Mutating a minibinder against a fungal glutaredoxin-like protein

The target was a glutaredoxin-like protein from leotiomyceta, possibly a single domain of it: MFRATSRLLKCRITLFTRENCSLCDTAKSVVATVGKTTPFKYQEVNVMEPGQEKWRAVYEFDTPVIHVEKASSGETTSSARKLMHRFKEEEVSRLIEEVERS

The starting design was a minibinder of 63 residues: NKKYIKRIIKIKLKYAEKIARYIAEIEIELKDRGEELSEEEENFRTYVKNTIIILRKLLKILA

Structure prediction before any mutation:
Amino acid sequence: MFRATSRLLKCRITLFTRENCSLCDTAKSVVATVGKTTPFKYQEVNVMEPGQEKWRAVYEFDTPVIHVEKASSGETTSSARKLMHRFKEEEVSRLIEEVERS
Amino acid sequence: NKKYIKRIIKIKLKYAEKIARYIAEIEIELKDRGEELSEEEENFRTYVKNTIIILRKLLKILA
């Protein structure tokens, strides 16, 4: 019996975006490409949406930002491992490995 | 006058937001060169972000 299904989704990536964000499409593509070979839970947060005032306060001018955390953790927090502005597939993959080892 | 106070705060907020966007553009350029903001520049970035937070709170109180 294959028993690693829950282990395949050990990480969650949260992508913080906004409108009028030239680098956000590139970041989405980078994360999507990594997702083809590395399983993770995925969610997006538009920091400008109503109800996201906490994340607007910290990331409004810094998008795109990703948080990489254990999938079992609660809601994402500002202490999560992160990459900001511009990042490559290798950086995302490396961060996932680091989070999975922790 | 509450109306005039709100107007002044909105002007200050608009200016602070422009500065924050400019700092972000600088950070992107520095990252492209493998560089970071200096400690002084980081302190200024934090000051601008805190100013925006304070001004938005004041507008909410005066609403």

Let us begin with the site. On the target it took in L23, R56, A57 and V58 in helices, and M48, E60, F61, D62, H85 and R86 in loops. Picture an aromatic ring, F61, flanked by two acids. The binder's first helix ran past that ring toward target H85 and R86, while its second helix faced the stretch from target R56 to D62.

Nothing here was measured in an experiment; the structures and the effects on binding are all computational predictions. Each mutant was made from the best design so far, which I will call the parent, and compared with it.

Mutant 1. We start with A20M, in the binder's first helix, where the alanine rested against target F61. This mutant was expected to be a weaker binder than the parent and was dropped. It could not be placed reliably on the target, so I can only suggest that methionine needed more room than the ring left it.

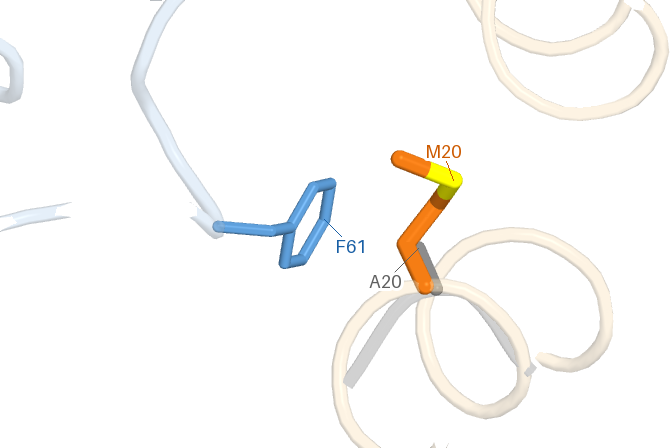
A20M is laid onto the parent's pose beside target F61, with the old side chain gray, the new one orange and the target blue. Here and below, any dashes link polar atoms that lie close in one sampled model; the text counts only contacts that most of the models share.

Mutant 2. R45H changed an arginine in the second helix that formed a salt bridge with target D62. The prediction was again a weaker binder, and the parent stayed. No dependable complex emerged, but histidine is shorter and mostly neutral, so it probably could not replace that interaction.

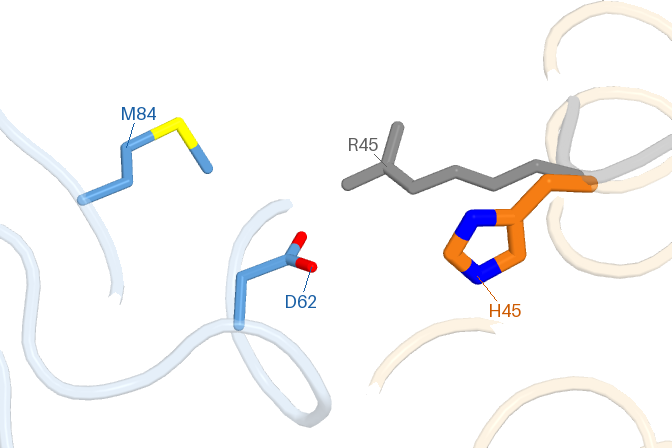
R45H is overlaid on the parent's pose, with target D62 and M84.

Mutant 3. K31E reversed a charge in the first helix. The lysine had lain against target R86 and hydrogen-bonded to the backbone of M84 and R86. The mutant was expected to be a stronger binder and became the parent. The glutamate leaned on target H85 and hydrogen-bonded to it, while binder E17 lost touch with target F61. An acid plausibly suited this histidine and arginine patch better than another positive charge did.

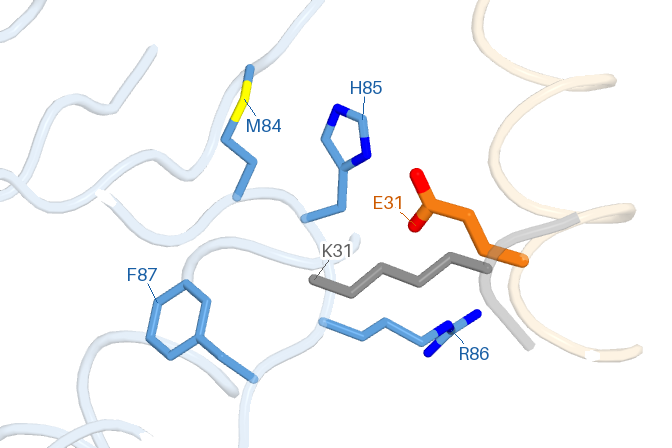
K31E is shown with target M84, H85, R86 and F87.

Mutant 4. Next door, D32W replaced an aspartate that touched target R86 and formed a salt bridge with it. A much weaker binder was expected, and the mutation was discarded. The binding geometry was uncertain, though the likely cost was trading a complementary charge for a bulky neutral ring.

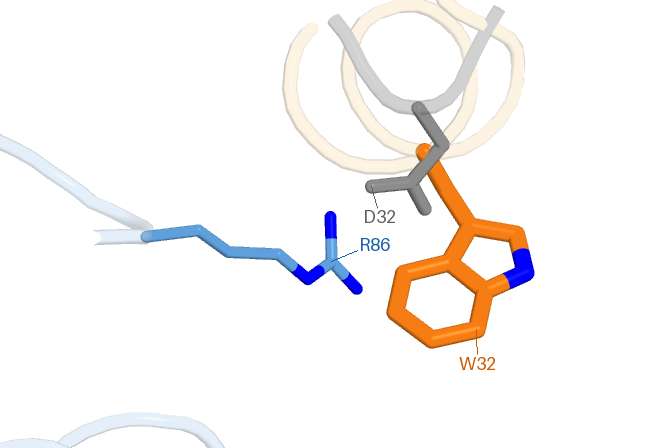
D32W appears beside target R86.

Mutant 5. E31W put tryptophan in place of the glutamate that lay against target H85 and hydrogen-bonded to it. This, too, was expected to be a far weaker binder. I have no trustworthy contacts to describe, but losing the acid and adding bulk could both have hurt.

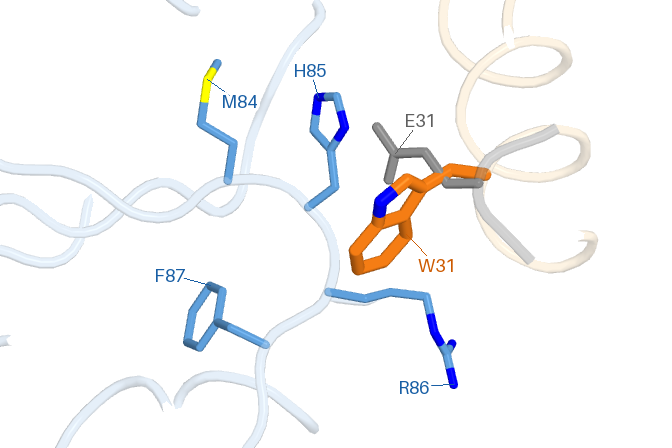
E31W is drawn with target M84, H85, R86 and F87.

Mutant 6. With A20D we return to the binder alanine beside target F61. The mutant came out as a weaker binder in the prediction, with no well-defined position on the target. A carboxylate is presumably costly to bury against a phenyl ring. Taken with the methionine, this suggested a spot suited to something small and nonpolar.

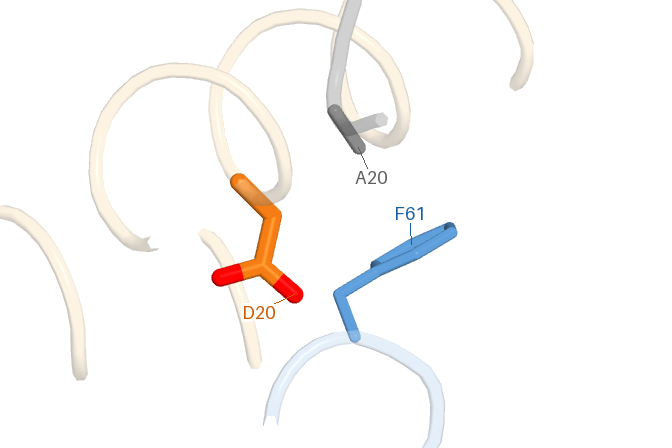
A20D is shown next to target F61.

Mutant 7. E31M exchanged the binder's hydrogen-bonding partner for target H85 for a flexible, nonpolar side chain. It was expected to give a weaker binder, so the glutamate stayed. The complex was too uncertain to read. Since methionine is close to glutamate in size, I would suspect the missing polar interaction more than crowding.

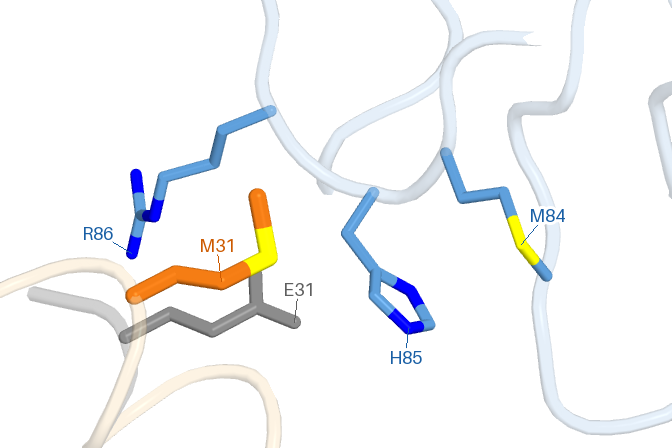
E31M appears with target M84, H85 and R86.

Mutant 8. E31L+R56E changed both helices. Binder E31 had hydrogen-bonded to target H85, and binder R56 had formed a salt bridge with target E60 while sitting near the target's own R56. The pair was expected to make a much weaker binder, and it had no reliable placement. Leucine could not keep the hydrogen bond, and the new glutamate may have been repelled by target E60, but we cannot divide the blame.

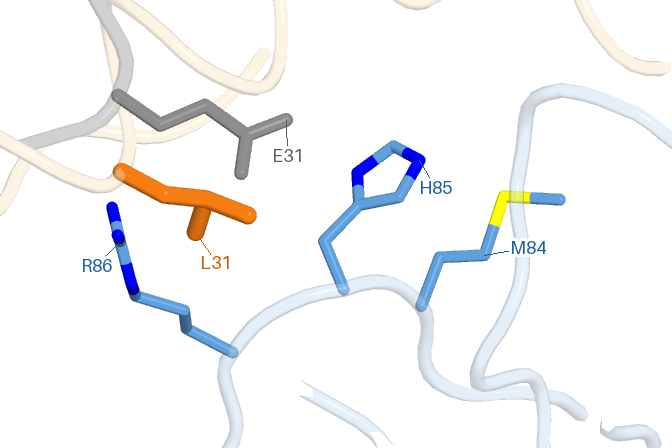
E31L, one mutation of the pair, is shown with target M84, H85 and R86.

Mutant 9. A24L+R56W altered a first-helix alanine that touched target F61, along with the arginine paired with target E60. Here the expectation was a far weaker binder, and neither mutation was kept. How it would sit remained unclear. Crowding at the ring, loss of the salt bridge, or both could have been responsible.

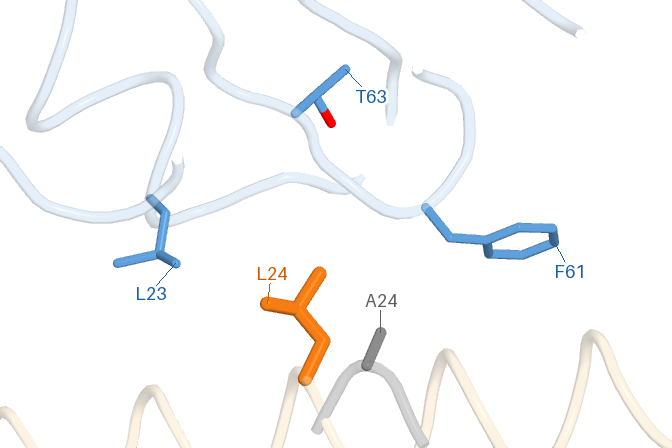
A24L is drawn among target L23, F61 and T63.

Mutant 10. E27L replaced a first-helix glutamate that touched target H85 and lay close to the negative charge of target D62. This mutant was expected to be a stronger binder, and E27L joined K31E in the parent. The leucine still rested against H85. The likely benefit was keeping that contact while removing the repulsion between two acids.

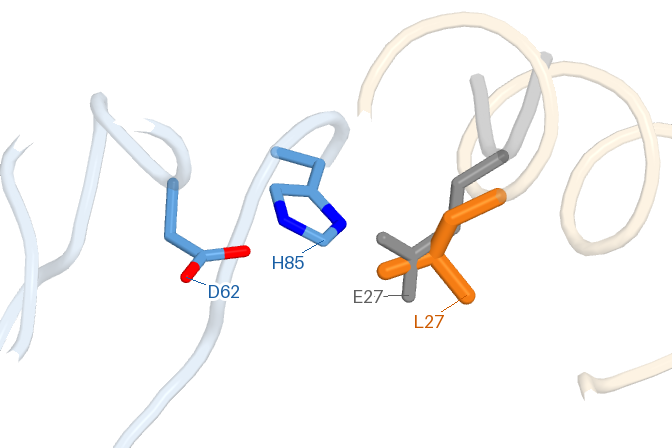
E27L is shown with target D62 and H85.

Mutant 11. R45P put proline into the second helix, at the arginine that paired with target D62. A far weaker binder was predicted, with no credible bound arrangement. Proline cannot form the salt bridge and also lacks the backbone hydrogen that a helix uses, so it may have disturbed the binder's own structure as well.

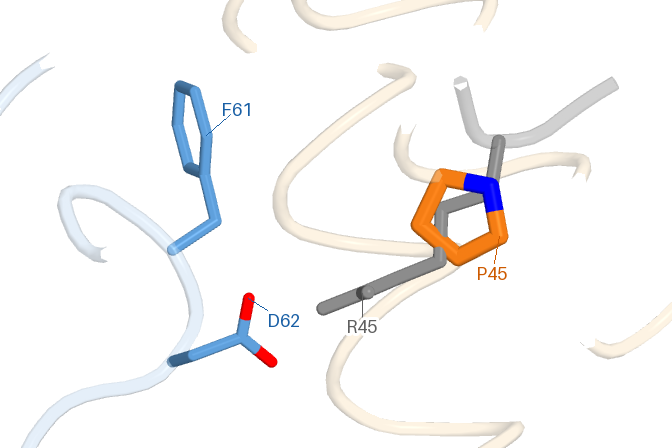
R45P is laid onto the parent's pose, with target F61 and D62.

Mutant 12. E17K reversed the charge of a first-helix glutamate lying near target E60. The result was expected to be a stronger binder, and the mutation was carried forward. The lysine lay against target F61, and binder R56 came into contact with target R56. Notice that no new salt bridge appeared. Relief of repulsion and some added packing were the more plausible reasons.

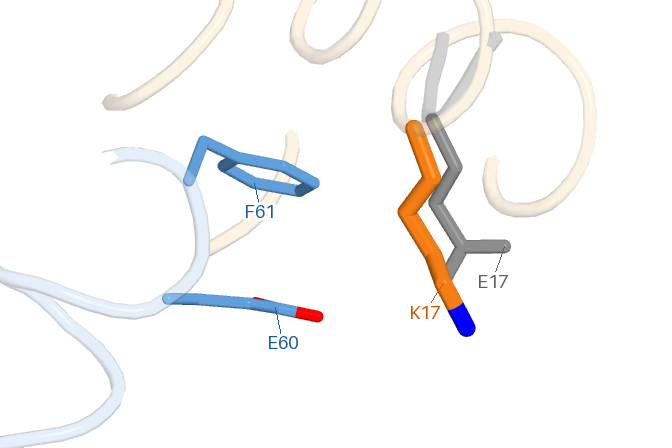
E17K appears beside target E60 and F61.

Mutant 13. N43R changed a second-helix asparagine that had no consistent contact with the target. Predicted binding was about the same, so the parent was retained. The arginine found no lasting partner either, which probably explains the indifference. Binder R21 now lay near the positive charge of target R18, at no evident cost.

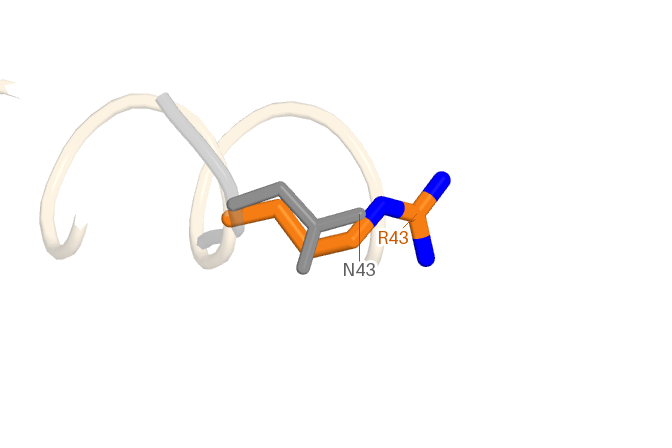
N43R is shown with no target residue near enough to draw.

Mutant 14. E25D+R45Y shortened a first-helix acid that had no regular target contact, and replaced the arginine that paired with target D62. Together they were expected to make a stronger binder, and both entered the parent. The tyrosine lay against D62 and hydrogen-bonded to it. Elsewhere, binder R21 gained a hydrogen bond to the backbone of target F61, while binder K49 lost one to the backbone of target V58. Tyrosine may have offered a reach and a donor group that histidine and proline could not match, but neither mutation was tried alone, so the credit belongs to the pair.

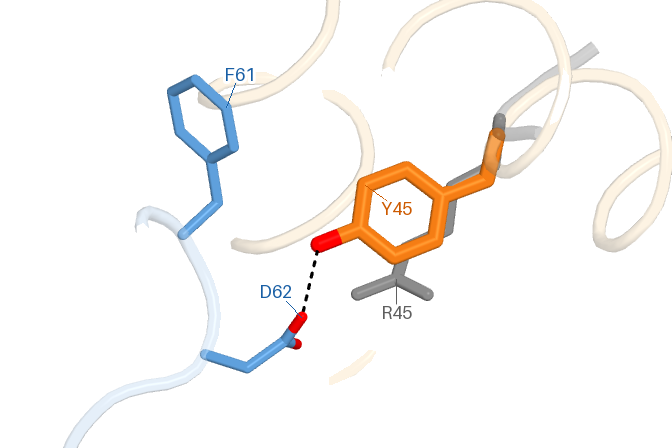
R45Y is drawn with target F61 and D62.

Mutant 15. A24S+R56Y changed the alanine against target F61 and the arginine that touched target R56 and paired with E60. The mutant was expected to be a much weaker binder and was set aside. Yet the serine kept the ring contact and added a hydrogen bond to the F61 backbone. The tyrosine touched target R56 and hydrogen-bonded to E60, and binder K17 gained a salt bridge to E60. These contacts did not explain so large a loss.

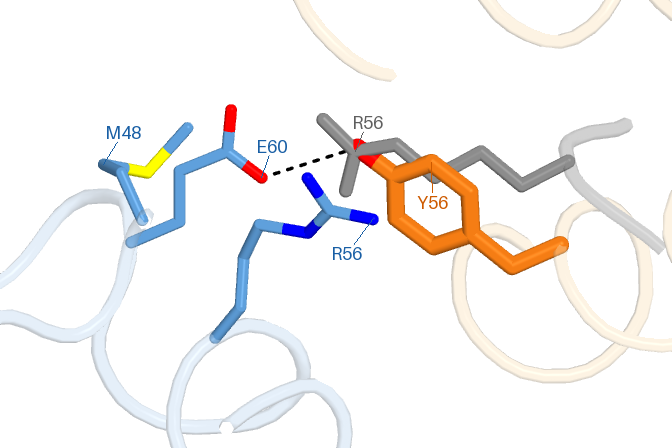
R56Y, from the double mutant, is shown with target M48, R56 and E60.

Mutant 16. Now take R56Y alone, replacing the same salt-bridge partner of target E60. The prediction was a weaker binder, though by less than with the pair. Again the tyrosine touched target R56 and hydrogen-bonded to E60, and binder K17 paired with that acid. Apparently this did not make up for the arginine's salt bridge. The comparison also implied that A24S had done further harm alongside the tyrosine, perhaps by putting a hydroxyl into a snug, nonpolar spot.

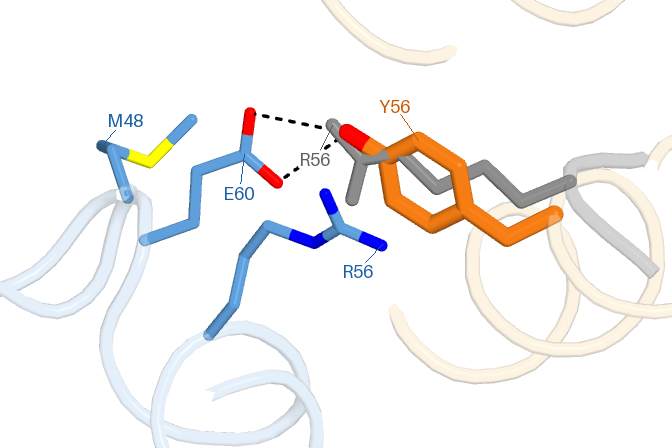
The single mutation R56Y appears with target M48, R56 and E60.

Mutant 17. R21Q replaced the first-helix arginine that lay along target F61 and hydrogen-bonded to its backbone. This was expected to be a weaker binder, and the arginine stayed. Glutamine still touched F61 but made no backbone hydrogen bond, probably because it lacked the reach.

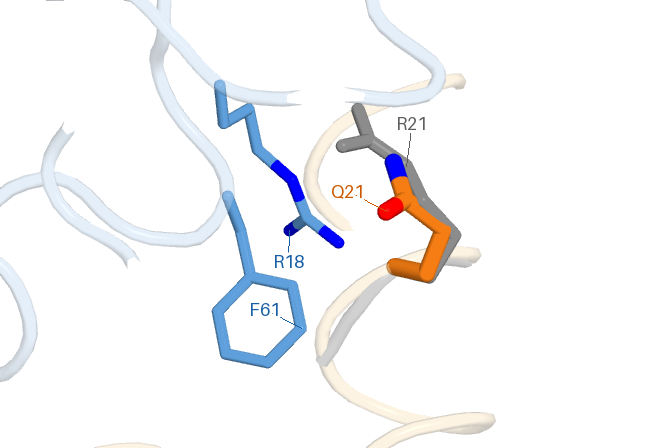
R21Q is shown with target R18 and F61.

Mutant 18. I9T changed an isoleucine early in the first helix, with no persistent target contact. The mutant was expected to be neither a stronger nor a weaker binder to any clear degree, and it was not adopted. Threonine likewise made no regular contact, as would fit a position outside the interface.

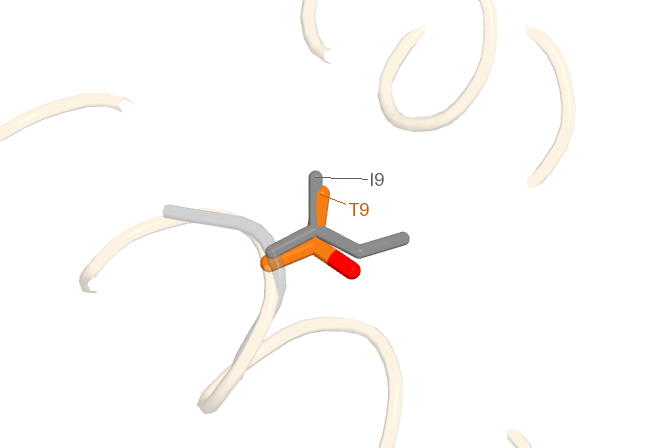
I9T is drawn without target residues, since none lies close enough.

Mutant 19. R21N put asparagine in place of the arginine that touched target F61 and bonded to its backbone. A much weaker binder was expected, leaving the parent unchanged. Like glutamine, asparagine kept the contact and lost the hydrogen bond. The contacts alone did not explain why it fared worse, although a still shorter side chain may have covered less of the ring.

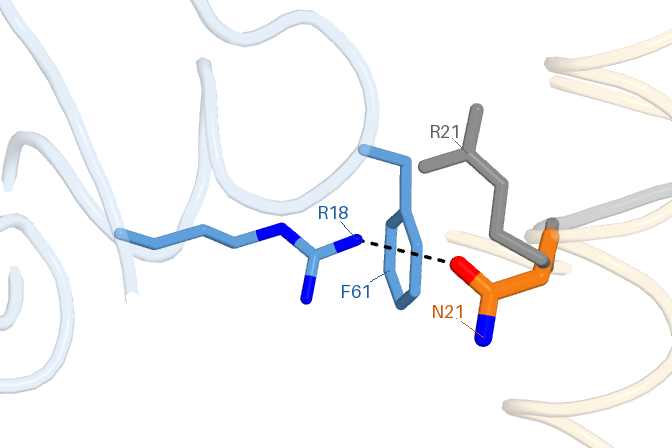
R21N appears with target R18 and F61.

The best design overall was therefore mutant 14, carrying E17K+E25D+E27L+K31E+R45Y. It was expected to be a much stronger binder than the starting design, and its interface was modelled with confidence.

Here is its sequence: NKKYIKRIIKIKLKYAKKIARYIADILIELEDRGEELSEEEENFYTYVKNTIIILRKLLKILA

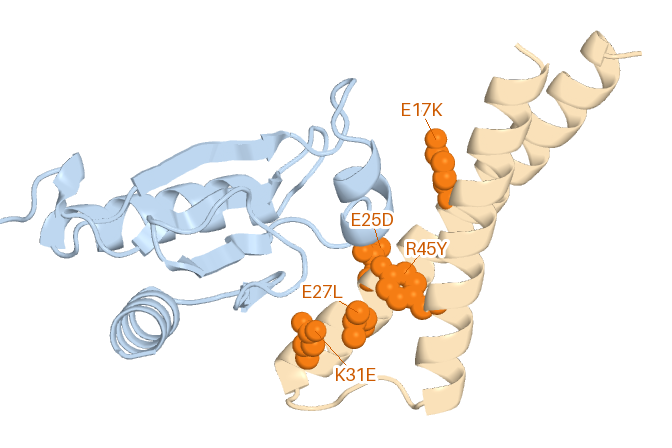
The whole final complex is shown with the target pale blue, the binder pale orange and the side chains that differ from the start as orange spheres.

So what does this target want from a binder? The predictions favored a close fit around target F61, supplied by binder K17, A20, R21, A24, K49 and I52. Positions 20 and 24 did best as alanine, although 24 was only changed in double mutants. Position 21 did best as arginine, long enough to cover the ring and reach its backbone. Binder I28 against target L23 and H85, and binder I53 against target A57, added nonpolar contacts, but like K49 and I52 they were never varied.

Around that center, the predictions favored answering each polar patch in kind. Near target E60, that meant lysine at binder position 17 and arginine at 56. Near target D62, it meant a neutral leucine at 27 and a long hydrogen-bond donor at 45, with tyrosine preferred in the company of E25D, while binder K49 supplied a salt bridge. Facing target H85 and R86, it meant acids at binder positions 31 and 32.

The predictions disfavored acids beside the target's acids, larger or polar replacements for the two alanines, shorter side chains at 21, hydrophobic residues at 31 or 32, histidine or proline at 45, and giving up the arginine at 56.